Minibinder design against a DUF3090 family protein

The starting design was an 83-residue minibinder, modelled with its third strand near an exposed strand of the target, a DUF3090 family protein from an Acidimicrobiia bacterium. Structures and binding effects alike were computed rather than measured.

Target: MNLGNVDAFAAGAVGEPGQRTFLVRVVVNDASYWMLLEKQQVQSLAERCLDLLRTNYPLPPEQPADDIGVPEEVIFRVGQIAVGFGDDEYTFQFAPTDPEVASVEFTATPSQVLGMCYQALDSVGKGRKPCPKCGLPMDGESCVACPKENGHRR

Starting design: SLNVDVEVEYDKENDTYIIIVDDYSRKEKNPGGNFETFVQPILGNIPKEEVVEKFGKQLKRFYPDEEDQEEILELLKEELKKL

Predicted structure:
């Protein structure tokens, strides 16, 4: 299912601490699509997308995070994620655990991806200290995934 | 043949295998920074040999050429031995 350019792209948790459900939401033409993920899938998605964003420095303009919303029907549990970058666009494929079931594909802007990354890492890193430079949760005393430091080109 | 790196990690806290395929061949064809990454978390509590099978079923979506699939799967098997 190819959704084209999305109007909103959000990733993170809903629910109370200790009872959180991790999701991705995309919005196209007022239709919402929620996909169920594990915490580690959300973390990996955000970290890989930050690596892509850092490769294409400078970072895009920040925008307010899109709302994860109140999920109505989850379309599937995600088994596999692919992300690519080209022509100033990010292309995603979310595939269900059943390889015979159709995946969801869409395109997002660099600013939508950056907002999703911040939102996702905040959700995953609850209880960690925020980085003084970028605001993302730190693992210990260093911000190893800091989007405002480290080795970016362009 | 492909110019790819394969990484695999086992996250004990989440009992999950995380497999990353970095495809430098696509980067070489698009030197303006175009490349694709491939992220597939696989939930744990499964034998390592099943990880290869489950990843292989999904790999066809991104690499339809069977020779490319075999190359990536052999790299994955080598990375799994390190765990």
């Amino acid at each position: 299912m190819n959704l084209g350019n999305v109007d909103a792209f959000a990733a993170g948790a809903v629910g109370e601490p200790g009872q959180r459900t991790f999701l991705v939401r995309v919005v196209v033409n007022d239709a919402s699509y929620w996909m169920l993920l594990e915490k580690q899938q959300v973390q990996s998605l955000a970290e890989r997308c930050l690596d892509l964003l850092r490769t294409n420095y400078p970072l895009p303009p920040e925008q307010p995070a899109d709302d994860i919303g109140v999920p109505e029907e989850v379309i599937f549990r995600v088994g596999q994620i692919a992300v690519g970058f080209g022509d100033d666009e990010y292309t995603f494929q979310f595939a269900p655990t059943d390889p015979e079931v159709a995946s969801v594909e869409f395109t997002a802007t660099p600013s939508q991806v950056l907002g999703m990354c911040y939102q996702a890492l905040d959700s995953v890193g609850k209880g960690r200290k925020p980085c003084p430079k970028c605001g993302l949760p730190m693992d210990g005393e260093s911000c190893v995934a800091c989007p405002k430091e480290n080795g970016h080109r362009r | 043949s492909l110019n790819v790196d394969v990484e695999v990690e086992y996250d004990k806290e989440n009992d999950t295998y995380i497999i990353i395929v970095d495809d430098y061949s696509r980067k070489e064809k698009n030197p303006g920074g175009n490349f694709e990454t491939f992220v597939q978390p696989i939930l744990g509590n499964i034998p390592k040999e099943e990880v290869v099978e489950k990843f292989g079923k999904q790999l066809k979506r991104f690499y339809p050429d069977e020779e490319d699939q075999e190359e990536i799967l052999e790299l994955l098997k080598e990375e799994l031995k390190k765990l």

On the target's helix, binder N14 hydrogen-bonded to Q40, binder P41 rested on Q41, and binder I20 and D22 met R48, the latter through a salt bridge. Binder Q40 lay against target Q80. From the binder's first helix, Q58, R61 and F62 covered target Q80, A82, Q93 and A95 and reached the loop around P99.

Round 1. D11F/K57M/L59T changed D11, which grazed target Q40, K57, which had no steady contact, and L59, which grazed target Q80. Following these substitutions, predicted binding was impaired, and the starting design remained the current lead. The variant had no reliable pose, so the loss could not be traced to particular contacts.

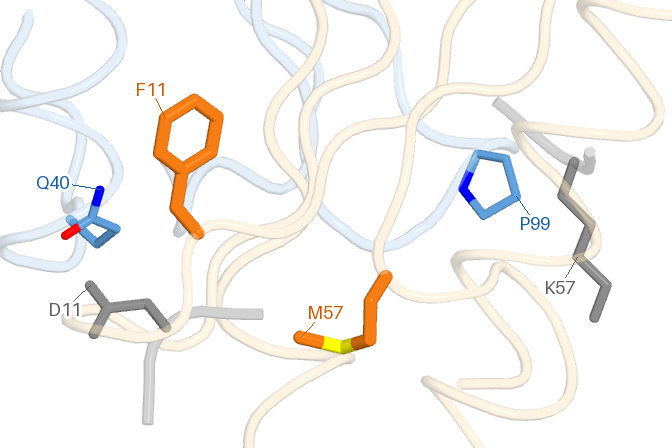
D11F/K57M overlaid on the earlier pose near target Q40 and P99, with old side chains gray, new ones orange and target residues blue. Here and below, any dashes link polar atoms that lie close in one sampled model; a bond that most other predictions lack is treated as absent in the text.

Round 2. V39A shortened a third-strand residue that lightly touched target Q80 and I81. Were the binder to take it on, no real change in binding would be expected, and it was not kept. A39 formed a backbone hydrogen bond with target I81, an interaction that needs no particular side chain.

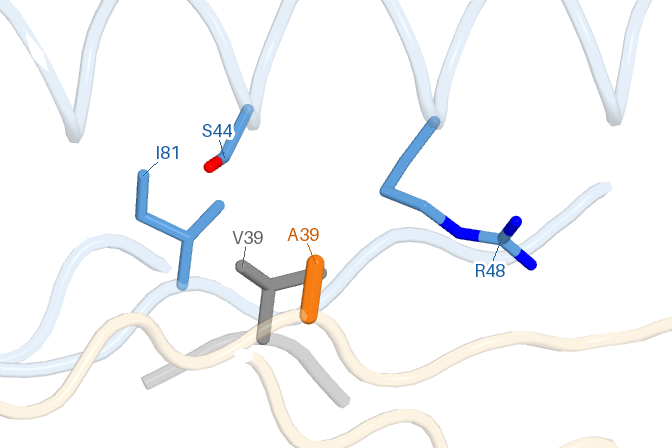
V39A with target S44, R48 and I81.

Round 3. G33E/L59D placed acids at a loop glycine that brushed target F85 and at the leucine near target Q80. The current lead was predicted to remain the better binder. Again no dependable pose emerged. Both variants with a polar residue at binder position 59 had fared this way, perhaps because the leucine supported the fold, though neither isolated it.

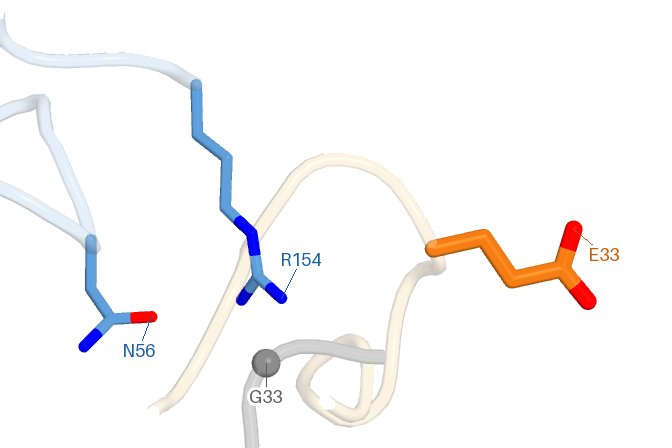
G33E overlaid on the earlier pose near target N56 and R154.

Round 4. P31I replaced a loop proline with no steady target contact. Judged against the current lead, it conferred essentially no change in predicted binding and was set aside. I31 just reached target F85, and the pose shifted, bringing binder F35 onto target A82 and binder T37 onto target Q80, apparently without net benefit.

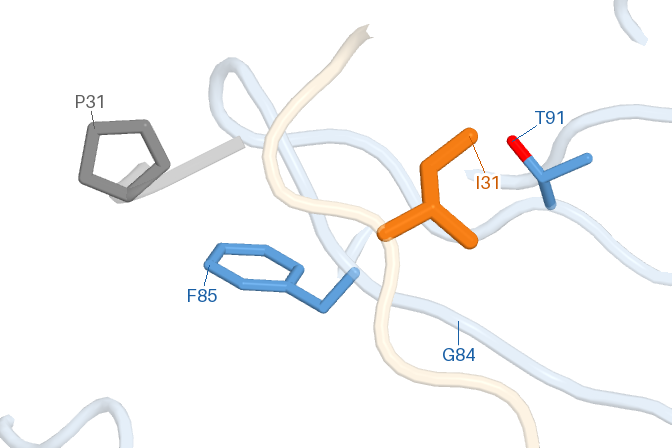
P31I in the new pose with target G84, F85 and T91.

Round 5. L43N/F62W altered L43, which had no steady contact, and F62, which lay on target Q80, A82 and Q93. Bearing these substitutions, the binder was predicted to bind about as strongly, and the lead stood. N43 stayed clear of the target, while W62 kept Q80 and Q93 but lost A82. The larger ring seemed to offer nothing extra.

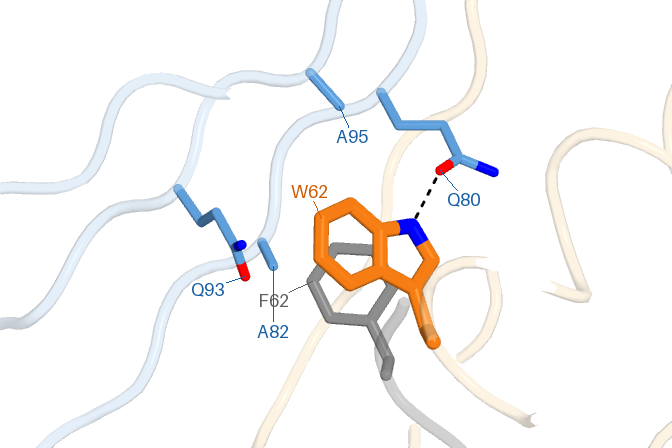
F62W with target Q80, A82, Q93 and A95.

Round 6. I18L/F35E changed I18, which skimmed target S44, and F35, which skimmed target G84 and F85. The pair was flagged as probably tighter in the model and became the current lead. E35 made a backbone hydrogen bond with target F85, and L18 lightly touched target Q40 and S44. Binder E7 gained a salt bridge with target R48 and binder I42 met target E38, while binder N14 lost its packing on target Q40. Strand pairing and the added charge pair plausibly explained the gain, though neither substitution could be credited alone.

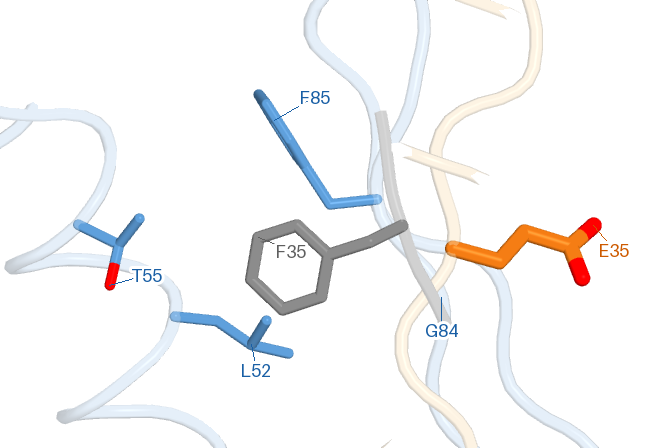
F35E with target L52, T55, G84 and F85.

Round 7. E35V/E36Y replaced E35, backbone-bonded to target F85, and E36, loosely near target V83 and G84. Following the change, predicted binding was about the same, and the pair was dropped. V35 settled on target L52 and Y36 on target V83 and G84. That packing may have merely offset the loss of the F85 bond and of binder I42's contact with target E38.

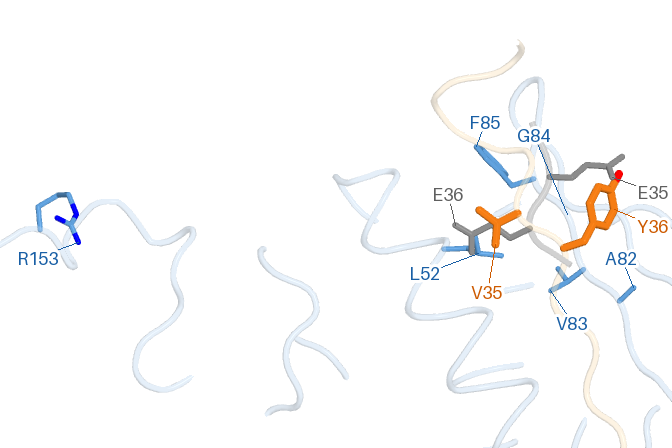
E35V/E36Y with target L52, V83, G84 and F85.

Round 8. D11I/F38M/R61N changed D11, hydrogen-bonded to target Q40, F38, grazing target I81 and A82, and R61, which lay on target A95 and bonded to the backbone of P99 and V101. Were the binder to adopt them, a loss of binding would be expected, so the lead held. In a shifted pose, I11 lost contact, M38 remained peripheral and N61 only brushed target Q80. Binder E7's salt bridge also went. Asparagine was probably too short to reach the target loop, one of several possible costs.

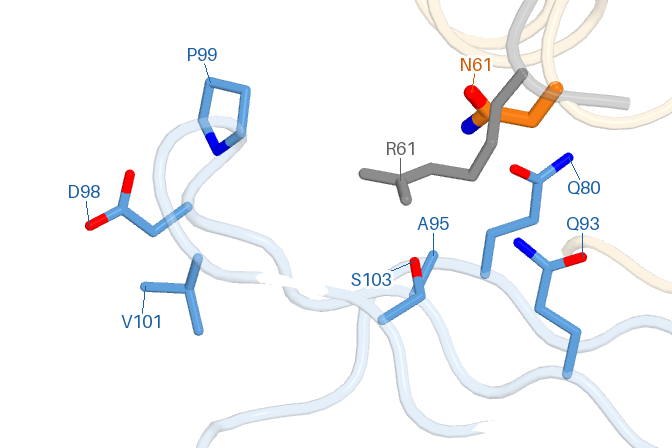
R61N with target Q80, A95, P99 and V101.

Round 9. G32P/F38Q replaced a glycine just touching target G86 and D87 and the phenylalanine near target I81 and A82. The current lead came out as the better predicted binder and was retained. The pose moved, P32 grazed target T55, and Q38 had no steady contact. Proline may have restricted the loop, or glutamine may have suited the nonpolar surface poorly.

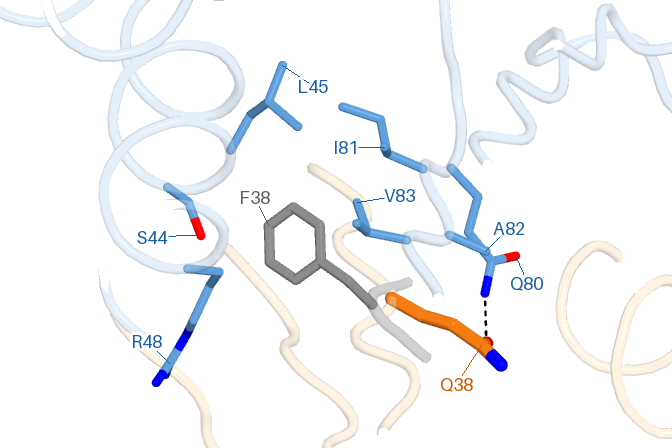
F38Q with target L45, R48, I81, A82 and V83.

Round 10. D5E lengthened an acid that formed a salt bridge with target R154. Judged against the current lead, it made no appreciable difference to computed binding and was not kept. E5 had no steady contact, suggesting that this bridge to the target's last residue mattered little.

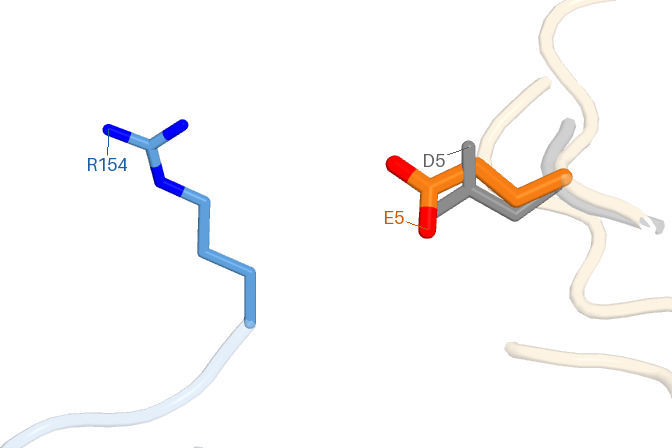
D5E with target R154.

Round 11. N34K/P41A/I42S changed N34, backbone-bonded to target F85, P41, skimming target G79 and Q80, and I42, resting on target E38. Bearing all three, the binder was predicted to bind far more strongly and became the current lead. K34 and A41 made only light contacts, but S42 met target Q41 and formed a backbone bond with target G79. As the pose shifted, binder E36 paired with target F85, binder T37 met target G84 and binder F38 met target C49, while binder V39 lost its bond to target I81. The strand appeared to have found a better register. Removing proline, which lacks a backbone NH, may have helped, but was not tested alone.

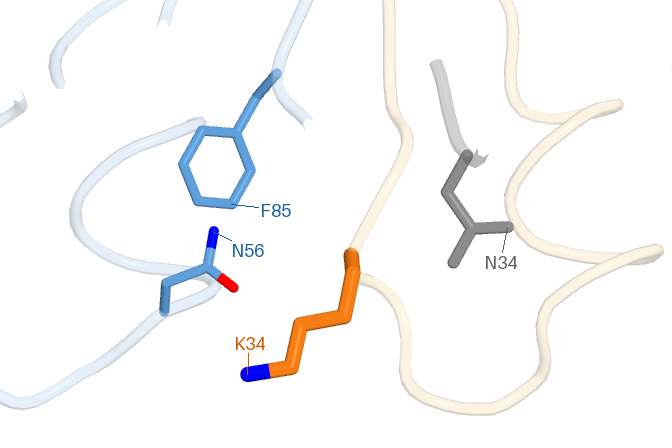
N34K in the new pose with target N56 and F85.

Round 12. E36S/Q40K replaced E36, which lay on target L52 and T55 and paired with F85, and binder Q40, which paired with and rested on target I81 and bonded to the backbone of target Q41. The variant was flagged as probably much looser in the model and was discarded. Both positions kept their strand bonds, but S36 lost its packing, K40 lay on target S44 without the Q41 bond, and binder S42 left target Q41. Backbone pairing alone seemed insufficient, and lysine may have been unwelcome near target R48.

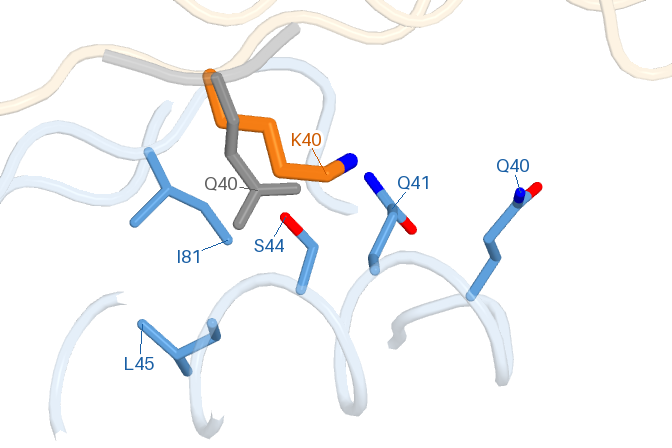
Binder Q40K with target Q41, S44, L45 and I81.

Round 13. E36I/R61T changed the same glutamate together with R61, then resting on target A95. Following these substitutions, predicted binding was roughly unchanged, and the lead stayed. I36 grazed target V83 and G84, and T61 grazed target Q93. Binder E35 took over the F85 bond, and binder K34 gained target G86 and a salt bridge with target E89. Gains and losses may have cancelled.

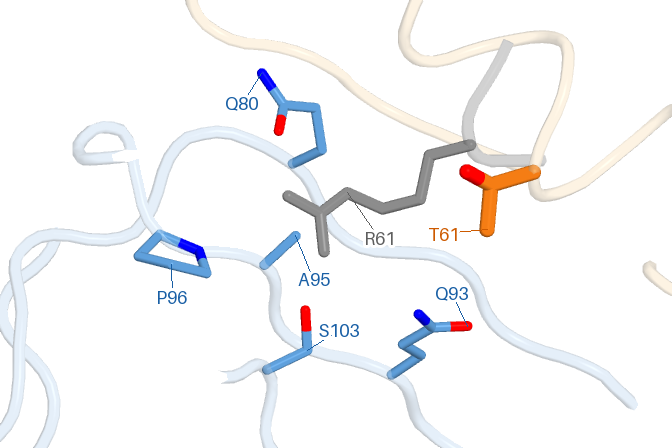
R61T with target Q80, Q93, A95 and P96.

Round 14. R61F/F62L replaced the helix residues covering target A95 and target Q80, A82 and Q93, respectively. Were the binder to take them on, a large loss of binding would be expected, and they went no further. F61 lay on target P99, and L62 kept only Q80. The pose shifted, binder E7 and I20 left target R48, and binder Q40 lost its bond to target Q41. New contacts from binder E9, I20 and Y24 apparently could not compensate.

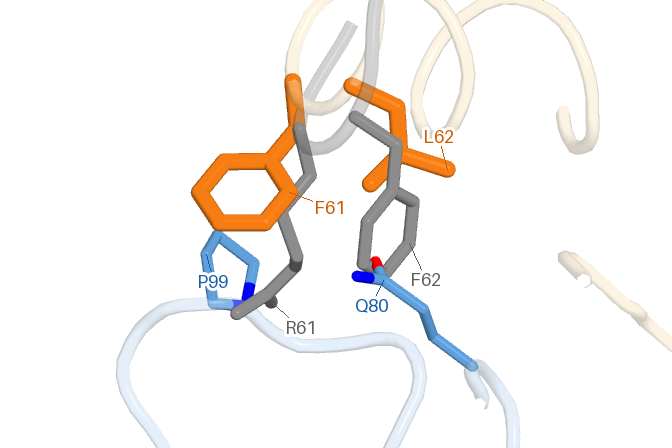
R61F/F62L in the new pose with target Q80 and P99.

Round 15. D5M replaced an aspartate that by now had no steady target contact. The current lead was predicted to be the better binder and stayed. M5 made no contact either, although binder Q40 lost its bond to target Q41. Direct contacts did not explain this result.

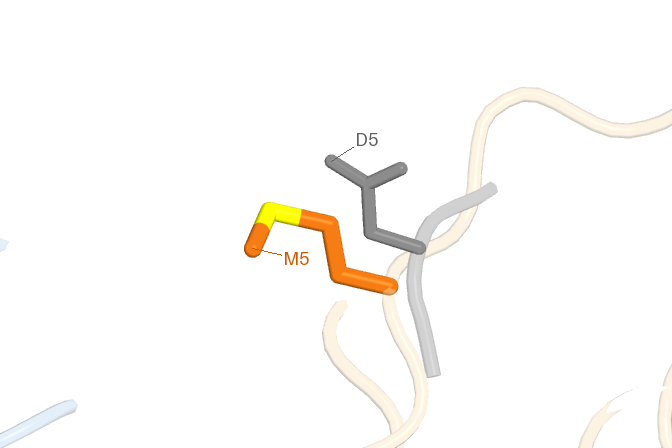
D5M, with no target residue close enough to be drawn.

Round 16. K34Q/E35Q/R61H changed two residues loosely near target F85 and G86, plus the arginine on target A95. Judged against the current lead, the set diminished predicted binding and was dropped. Both glutamines stayed peripheral. H61 lay on target A95 and P99 and bonded to the backbone of P96 and D98, but binder E7 lost its salt bridge with target R48. That loss, or the removed charges, may have outweighed the new bonds.

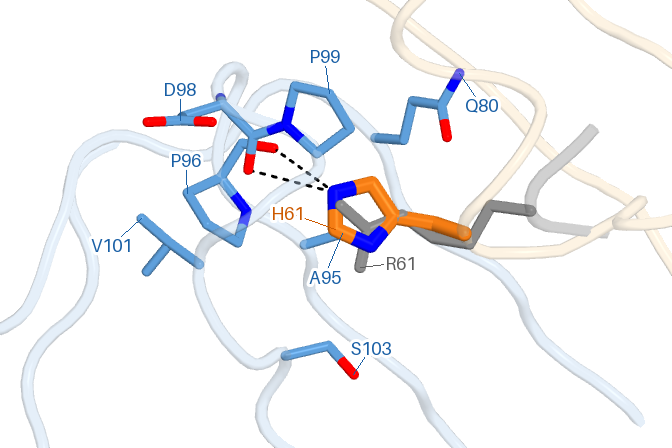
R61H with target A95, P96, D98 and P99.

Round 17. D11E/L18I altered D11, which brushed target Q40, and L18, which rested on it. Bearing the pair, the binder was predicted to bind less strongly, leaving the lead in place. Both new residues lay on target Q40, and binder K34 and E35 gained contacts, but binder Q40 lost its packing on target I81. That central contact may have been worth more than the peripheral gains.

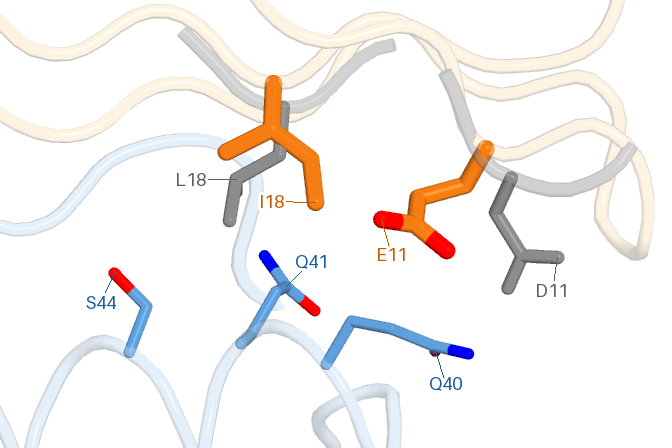
D11E/L18I with target Q40, Q41 and S44.

Round 18. E36I alone replaced the glutamate that lay on target L52 and T55 and paired with F85. It was flagged as probably tighter in the model and became the current lead. I36 only skimmed target V83 and G84, but binder E35 paired with target F85, and binder T37 paired with target V83 and rested on L52. Isoleucine's preference for strands probably helped position its neighbours. By comparison, R61T appeared to have cancelled this benefit in round 13.

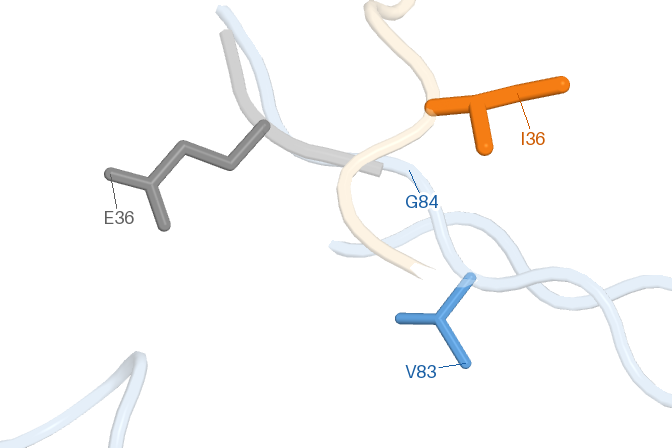
E36I in the new pose with target V83 and G84.

Round 19. E35Y/F62V changed E35, backbone-bonded to target F85, and F62, on target Q80, A82 and Q93. Following these substitutions, predicted binding improved, and both were kept. Y35 preserved the F85 bond, while V62 retained only A82. Binder K34, V39 and Q40 gained packing on target F85, Q80 and L45, respectively. Tyrosine may have steadied the strand, or valine may have let it sit closer, but their effects were not separated.

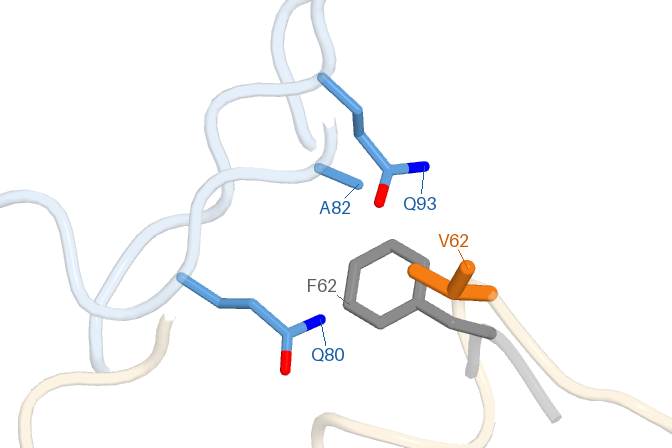
F62V with target Q80, A82 and Q93.

That variant was the overall best, carrying I18L/N34K/F35Y/E36I/P41A/I42S/F62V. It had a confidently modelled interface and far better predicted binding than the start.

Final design: SLNVDVEVEYDKENDTYLIIVDDYSRKEKNPGGKYITFVQASLGNIPKEEVVEKFGKQLKRVYPDEEDQEEILELLKEELKKL

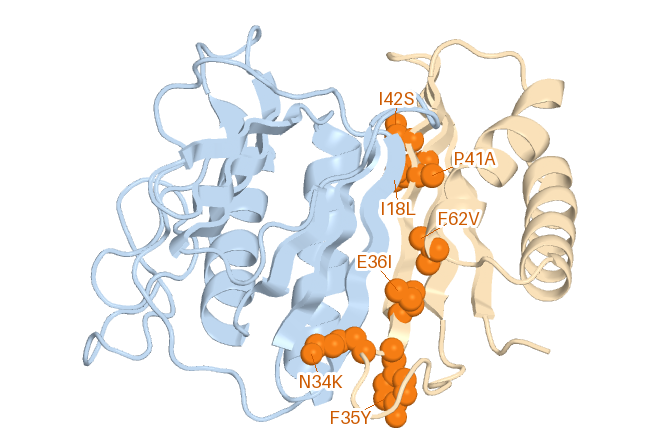
The final complex, with the target pale blue, the binder pale orange and side chains that differ from the start as orange spheres.

The predictions favored a binder that extended the target's sheet, with binder Y35, T37, F38, Q40 and S42 pairing along target F85, V83, I81 and G79. This strand did best with a β-branched residue at 36 and small residues, without proline, at 41 and 42. Binder F38 supplied an aromatic ring against target R48, C49, L52 and V83, and binder Q40 supplied an amide that bonded to the target's helix at Q41, S44 and L45.

Around the strand, the predictions favored acids at binder 7 and 22 for target R48, lysine at 34 for target E89, and nonpolar residues at 18 and 20 against the target's helix. Arginine at 61 reached the backbone of the target's P99 loop, while valine sufficed at 62 over target A82. They argued against replacing binder F38, Q40 or R61, making position 59 polar, or disturbing the salt bridges to target R48, although most of that evidence came from combined substitutions.